# Fitting a nanobody to a cupin barrel protein

How does a binder grip a surface that is oily in one place and charged in the next? This site, on a Cupin 2 conserved barrel domain-containing protein from Hyphomicrobiales, mixes methionine and phenylalanine with acids, lysines and exposed loop backbone. Nonpolar groups gain from burial, while polar groups need partners to replace the water they lose.

Target sequence: MTKLRETISVSMTKILSFFTRDRDELMKQPMFTPFKVIDGVFVGGIVMVKDTDWEMHPSGDETLTLLSGRIDIVFLEGGREVTSSLHPSQSCIVPKGVWHRQVVLAESKLIFQTYGTDTQHRKYQPQA

Starting nanobody: QVQLQESGGGLVQAGGSLRLSCAASERISSIFSMGWFRQGPGKEREFAAAIILFSGTTYYADSVKGRFTISRDNDKNTVYLQMNSLKPDDTAVYYCAAERNYSGGAPRDPDDYDYWGQGTQVTVSS

Predicted complex (target, then binder):
């Protein structure tokens, strides 16, 4: 017996429209998650203006797509920092279980698809 | 500017329960995270619980796990802290805090919260 899998349709129009709002309104609420969670997945858009601390998503891979701006994604891999530069129109996959942070080099508009369940955080401590 | 107002504190006997409320001046659906911190007599302010509002992910201090539950009601713009099995060591002023916008910060760190309530006293008698 074959059962069709449920699919999640995401309207890019809603996310793109969110980003066309006046900048003052965007900065009041810079994150928009219009699609309901199925099995812990969130799909939305965010305006990024400052660096993040460390995050790790244990429940699934995260896809980050940059629409405008510039972000470096820094991963911890085998105890080493590895940097992937993200430019407009590019996507980056953050594997589940991998600690990462975002270095925001310019105000950036980003689409995310994230498994948010049990996300872990660790404070970033810059070298003195 | 996010204004936060705690309520529901009071005097309770050990083993009892209280529910704290934190009402926000904006829709909590527009706030990234909210949390509860507490400061006991002669102690530093410490983390108790937090919730990431869009995902529902919750975080708890080890000292309250299994006894405290953080929850939200979007229609009432309110976050709750249900405190069960209260102990005298839970006696403290409880503060609500909010991080309006995602910063990628750690939910347990008070420095990552931009807005704070005035606090509500919880006293647990033996």
């Amino acid at each position: 017996m074959t059962k069709l899998r449920e699919t999640i349709s995401v309207s890019m129009t809603k996310i793109l429209s969110f980003f066309t709002r006046d900048r003052d309104e965007l900065m009041k609420q810079p994150m928009f998650t219009p699609f309901k969670v199925i099995d812990g997945v969130f799909v939305g858009g965010i305006v990024m203006v400052k660096d993040t601390d460390w995050e790790m998503h244990p429940s699934g891979d995260e896809t980050l797509t940059l629409l405008s701006g510039r972000i470096d994604i820094v991963f911890l891999e085998g105890g080493r920092e590895v940097t992937s530069s993200l430019h407009p129109s590019q996507s980056c996959i953050v594997p589940k279980g991998v600690w990462h942070r975002q270095v925001v080099l310019a105000e950036s508009k980003l689409i995310f698809q994230t498994y948010g369940t049990d996300t872990q955080h660790r404070k970033y401590q810059p070298q003195a | 500017q996010v204004q936060l107002q705690e309520s529901g504190g009071g005097l309770v006997q050990a083993g009892g329960s209280l529910r704290l409320s934190c009402a926000a001046s904006e829709r909590i659906s527009s706030i990234f995270s909210m949390g509860w911190f507490r400061q006991g007599p002669g102690k530093e302010r410490e983390f108790a619980a937090a919730i990431i509002l869009f995902s529902g992910t919750t975080y708890y201090a080890d000292s309250v796990k299994g006894r405290f539950t953080i929850s939200r009601d979007n229609d009432k713009n309110t976050v709750y802290l249900q405190m069960n099995s209260l102990k005298p060591d839970d006696t403290a002023v409880y503060y609500c805090a909010a991080e309006r916008n995602y910063s990628g910060g750690a939910p347990r760190d008070p420095d990552d919260y931009d807005y704070w309530g005035q606090g509500t006293q919880v006293t647990v008698s033996s």

Residues are numbered sequentially along each chain, without an antibody numbering scheme. All structures and all gains or losses in binding here come from computation, and none has been checked by experiment.

At the start, the nanobody's binding loops (CDRs) divide the site. Its Phe32 and Phe54 meet the target's Met31, and CDR2 also hydrogen-bonds to target backbone. In CDR3, Tyr102 lies against the target's Ile46 and Met48 and bonds to Glu55, while Asp109 and Asp112 pair with the target's Lys123.

Every mutation is in the nanobody. Each mutant is compared with the template, the best design up to that point.

## Tyrosine 59 to aspartate

What happens when tyrosine 59, in CDR2, becomes aspartate?

Result: The mutant is a far poorer predicted binder, with no reliable docking arrangement. Tyr59 hydrogen-bonds to the target's Thr119 backbone and to His121, and also rests against that histidine. Aspartate can accept hydrogen bonds, but probably lacks the reach and flat surface for this job.

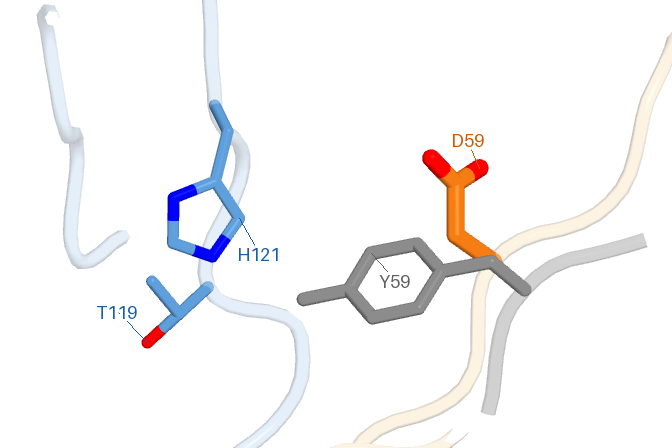
Tyrosine 59 to aspartate, with the old side chain gray, the new one orange and the target's Thr119 and His121 blue. The close-ups each come from a single predicted structure, whose polar contacts are dashed; only those that persist from model to model count as bonds in the text.

## Threonine 57 to aspartate

How does the design respond to aspartate in place of threonine 57, also in CDR2?

Result: This is predicted to be severely damaging, and the complex becomes uncertain. Thr57 hydrogen-bonds to the backbone of the target's Gly116. Aspartate cannot donate a bond as a hydroxyl can, and its charge may be unwelcome near the target's Asp118.

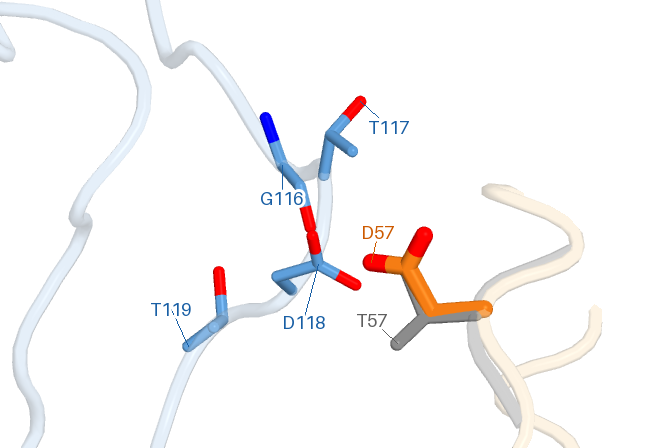
Threonine 57 to aspartate, overlaid on the template's pose beside target residues Gly116 to Thr119.

## Phenylalanine 54 to tyrosine

What does one added hydroxyl do, when CDR2's phenylalanine 54 becomes tyrosine?

Result: It is predicted to diminish binding sharply, leaving no trustworthy pose. Phe54 nestles among the target's Met31, Thr33 and Phe42. In such largely nonpolar surroundings, the hydroxyl may find neither room nor a partner.

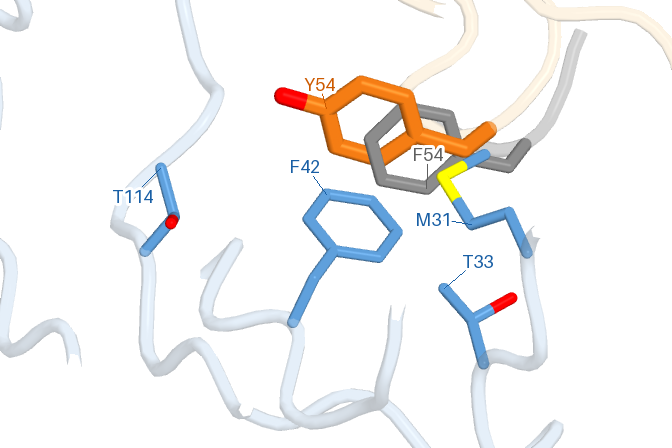
Phenylalanine 54 to tyrosine, with the target's Met31, Thr33 and Phe42.

## Serine 30 to glycine

What follows from changing serine 30, in CDR1, to glycine?

Result: A much poorer predicted binder emerges, and its placement is unresolved. Ser30 only grazes the target's Gln29, so contacts do not explain the loss. Glycine might loosen the loop that presents the nanobody's Phe32.

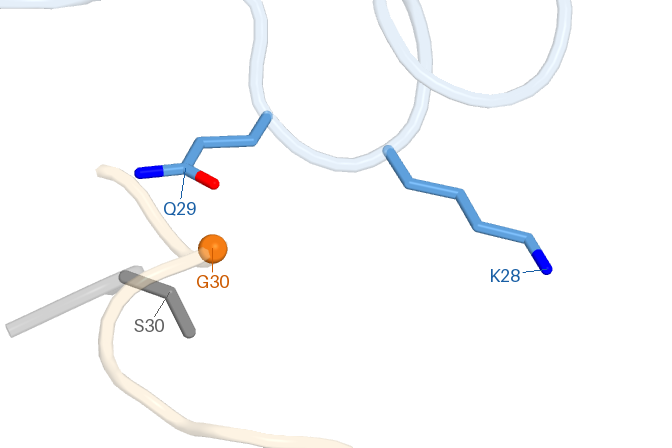
Serine 30 to glycine, near the target's Lys28 and Gln29.

## Tyrosine 59 to methionine

How does tyrosine 59 to methionine fare?

Result: The mutation is predicted to be highly damaging, with no convincing complex. Methionine is long and nonpolar, but cannot reproduce the tyrosine's hydrogen bonds to the target's Thr119 and His121. Taken with aspartate, this suggests the position needs a ring and a polar tip together.

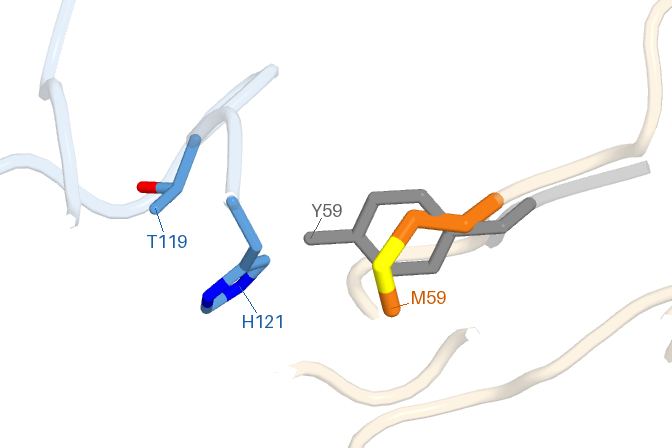
Tyrosine 59 to methionine, beside the target's Thr119 and His121.

## Glycine 104 to aspartate

What if glycine 104, in CDR3, becomes aspartate?

Result: Predicted binding is greatly diminished, and no dependable pose remains. Gly104 forms a backbone-to-backbone hydrogen bond with the target's Asp53. So close an approach probably leaves little space for a side chain, and nearby target acids could add repulsion.

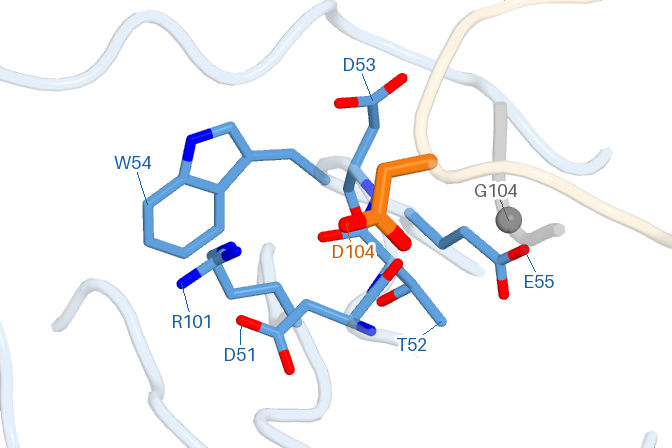
Glycine 104 to aspartate, overlaid on the template's pose near the target's Asp51, Asp53 and Glu55.

## Glycine 105 to serine

One position along, what is the effect of glycine 105 to serine?

Result: This mutant is a far poorer predicted binder that cannot be placed with confidence. Gly105 uses its backbone to hydrogen-bond with the target's His121. Serine has the same backbone atoms, so the likely trouble is crowding, or a loop shape that only glycine adopts easily.

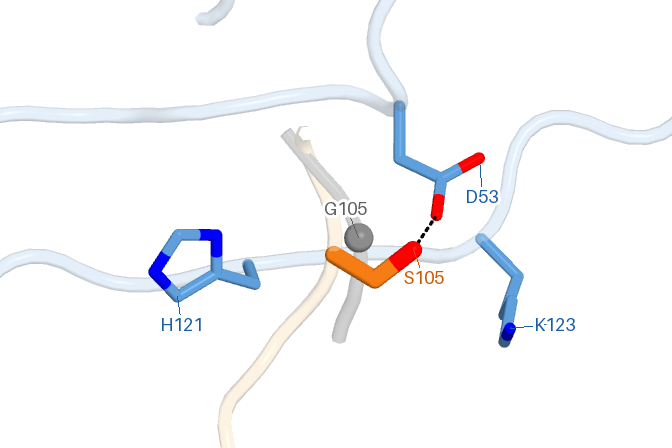
Glycine 105 to serine, with the target's Asp53, His121 and Lys123.

## Threonine 57 to serine

Where does threonine 57 to serine leave the design?

Result: The mutation is predicted to boost binding, and this mutant becomes the template. Ser57 keeps the bond to the target's Gly116 backbone. Elsewhere, the backbone of the nanobody's Ala106 gains a hydrogen bond to the target's Asp53, while Asp112 loses its salt bridge to Lys123. Shedding a methyl while keeping the hydroxyl, which aspartate lacks, may let the nanobody settle more comfortably.

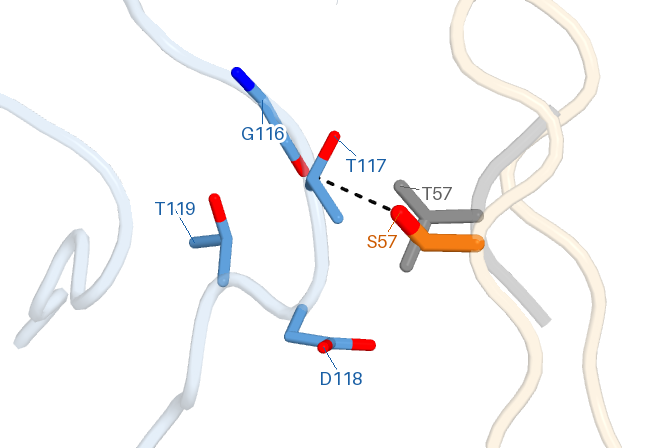
Threonine 57 to serine, beside target residues Gly116 to Thr119.

## Alanine 106 to glycine

What comes of changing alanine 106, in CDR3, to glycine?

Result: The mutant is a better predicted binder, so Gly106 joins Ser57 in the template. The backbone bond from Ala106 to the target's Asp53 disappears, and glycine only brushes Asp53 and His121. These contacts do not account for the gain, though a more pliable loop might relieve strain.

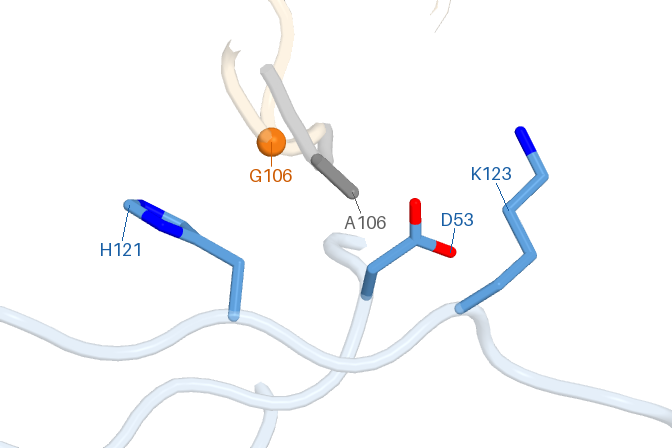
Alanine 106 to glycine, near the target's Asp53, His121 and Lys123.

## Glycine 106 to alanine, with aspartate 112 to valine

What happens when CDR3 takes both glycine 106 to alanine and aspartate 112 to valine?

Result: The pair is predicted to diminish binding, and the template stands. Ala106 regains its backbone bond to the target's Asp53. The nanobody's Asp112 sits near that same acid, like charge against like, whereas Val112 makes no lasting contact. Both changes look helpful on paper. The preceding comparison makes the return to alanine a plausible cause, but valine's own effect is not isolated.

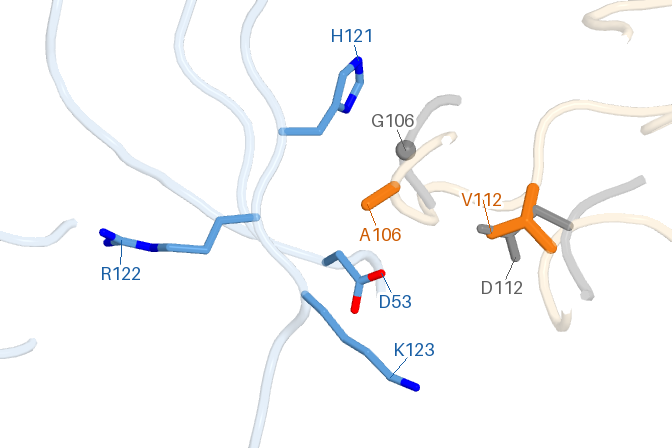
Glycine 106 to alanine and aspartate 112 to valine, with the target's Asp53, His121 and Lys123.

## Serine 55 to threonine, with aspartate 112 to valine

And what if serine 55 to threonine, in CDR2, accompanies aspartate 112 to valine?

Result: This combination is predicted to be advantageous, and both mutations enter the template. Thr55 lies against the target's Phe42, as serine does, and brings an extra methyl. Val112 removes the negative charge near the target's Asp53, and the nanobody's Asp111 gains a salt bridge to Lys123. Meanwhile, its Arg100 loses a bond to the target's Lys28 backbone, and Tyr102 loses touch with Thr52. Better packing and less repulsion are both plausible, so neither mutation can claim the credit alone.

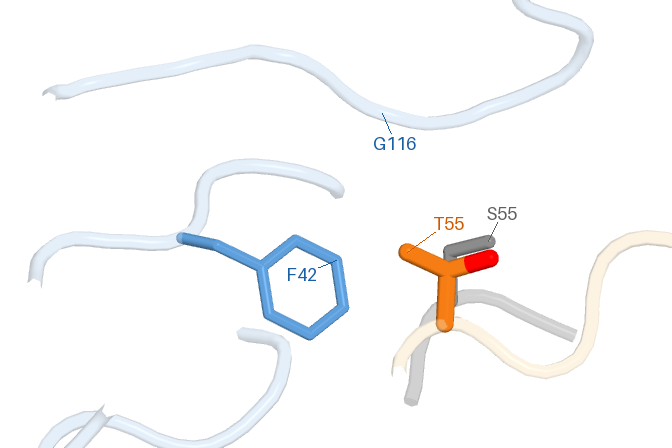
Serine 55 to threonine, with the target's Phe42 and Gly116.

## Leucine 53 to glycine

What does leucine 53 to glycine do in CDR2?

Result: The mutation is predicted to be tolerated, with essentially no change, and is not carried forward. Neither residue holds a persistent contact with the target, which suggests this side chain adds little despite sitting next to the nanobody's Phe54.

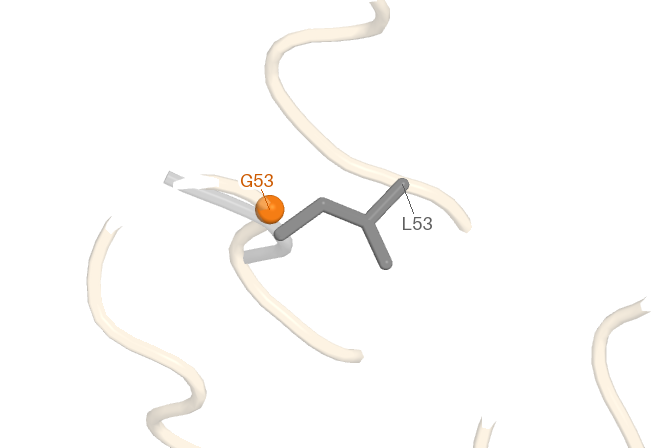
Leucine 53 to glycine, with no target residue close enough to be drawn.

## Phenylalanine 54 to aspartate

How does the interface respond when phenylalanine 54 becomes aspartate?

Result: Here is a much poorer predicted binder. Asp54 touches the target's Met31, Phe32 and Thr33 and hydrogen-bonds to both backbone and side chain of Thr33, but gives up Phe42. The nanobody's Thr55 and Tyr102 pick up contacts with Thr33 and Thr52, respectively. However, its Ser57 and Tyr59 lose their bonds to target backbone, and Asn101 leaves the target's Pro30. The new bonds apparently cannot repay the lost ring and disturbed fit.

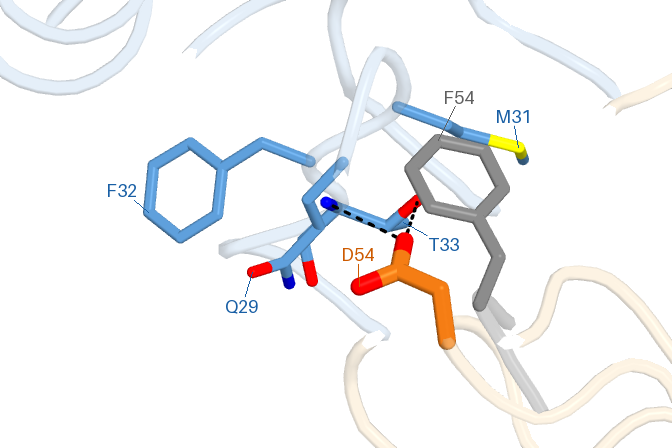
Phenylalanine 54 to aspartate, with the old binder overlaid on the new pose near the target's Met31, Phe32 and Thr33.

## Aspartate 111 to tyrosine

What is the outcome of aspartate 111 to tyrosine, in CDR3?

Result: It is predicted to be very damaging, and the binding arrangement becomes doubtful. Asp111 forms a salt bridge with the target's Lys123. Neutral tyrosine cannot replace that charge pairing, and its bulk may also disturb the loop.

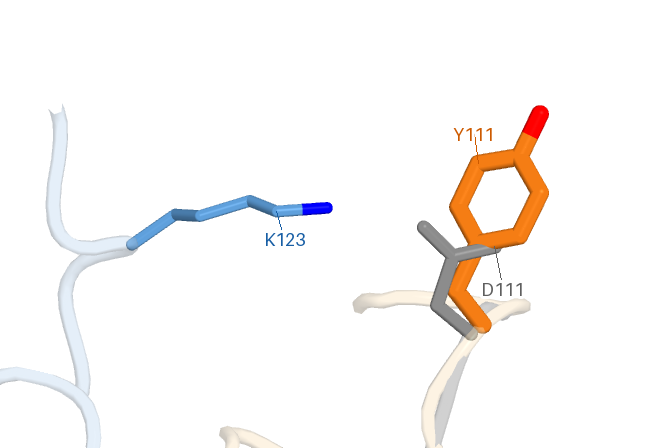
Aspartate 111 to tyrosine, overlaid on the template's pose beside the target's Lys123.

## Phenylalanine 54 to tryptophan, with arginine 100 to lysine

What happens with phenylalanine 54 to tryptophan alongside arginine 100 to lysine, in CDR3?

Result: Together they are predicted to diminish binding greatly, and no credible pose is found. Tryptophan may be too large for the space among the target's Met31, Thr33 and Phe42. Arg100 only skims the target's Lys28 and Gln29, and lysine preserves its charge. Suspicion falls on tryptophan, given the other mutants at position 54, but the two effects cannot be separated.

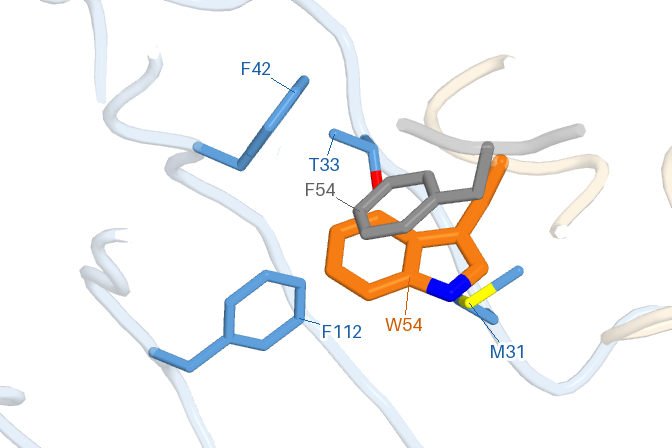
Phenylalanine 54 to tryptophan, with the target's Met31, Thr33 and Phe42.

## Glycine 104 to leucine

What about glycine 104 to leucine?

Result: The mutant is a far poorer predicted binder, without a well-defined complex. Gly104's backbone bond to the target's Asp53 is again at stake. Since uncharged leucine fares badly just as aspartate does, space or backbone geometry explains this position better than charge alone.

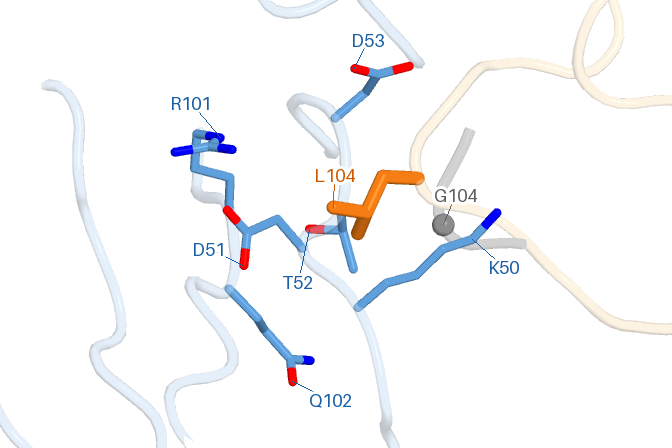
Glycine 104 to leucine, overlaid on the template's pose near target residues Lys50 to Asp53.

## What the target asks of a binder

The best design carries Thr55, Ser57, Gly106 and Val112. It is a far better predicted binder than the starting nanobody, and its interface is modelled with confidence.

Final sequence: QVQLQESGGGLVQAGGSLRLSCAASERISSIFSMGWFRQGPGKEREFAAAIILFTGSTYYADSVKGRFTISRDNDKNTVYLQMNSLKPDDTAVYYCAAERNYSGGGPRDPDVYDYWGQGTQVTVSS

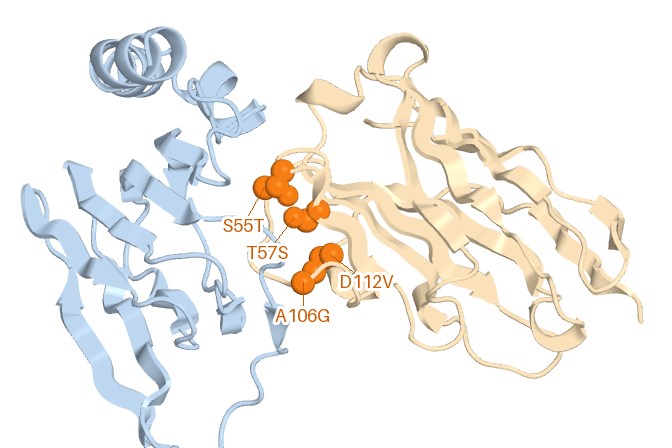
The whole final complex, with the target pale blue, the nanobody pale orange and side chains that differ from the start as orange spheres.

In CDR2, the predictions favor phenylalanine at 54 against the target's Met31, Thr33 and Phe42, a small hydroxyl side chain at 57 for the Gly116 backbone, and tyrosine at 59 to reach the Thr119 backbone while resting on His121.

In CDR3, they favor glycines at 104 to 106, where the loop passes the target's Asp53 and His121, and an acid at 111 for Lys123. Thr55 and Val112 are supported only as a pair. The nanobody's Phe32, Asn101, Tyr102, Pro107 and Asp109 also hold contacts, but no mutant tests them.

The predictions argue against polar or charged replacements at 54, aspartate at 57, removing the tyrosine at 59, side chains on the CDR3 glycines and, for less clear reasons, glycine at 30. They also warn against judging a mutant by its new hydrogen bonds: on this surface, the fit of the whole loop appears to matter more.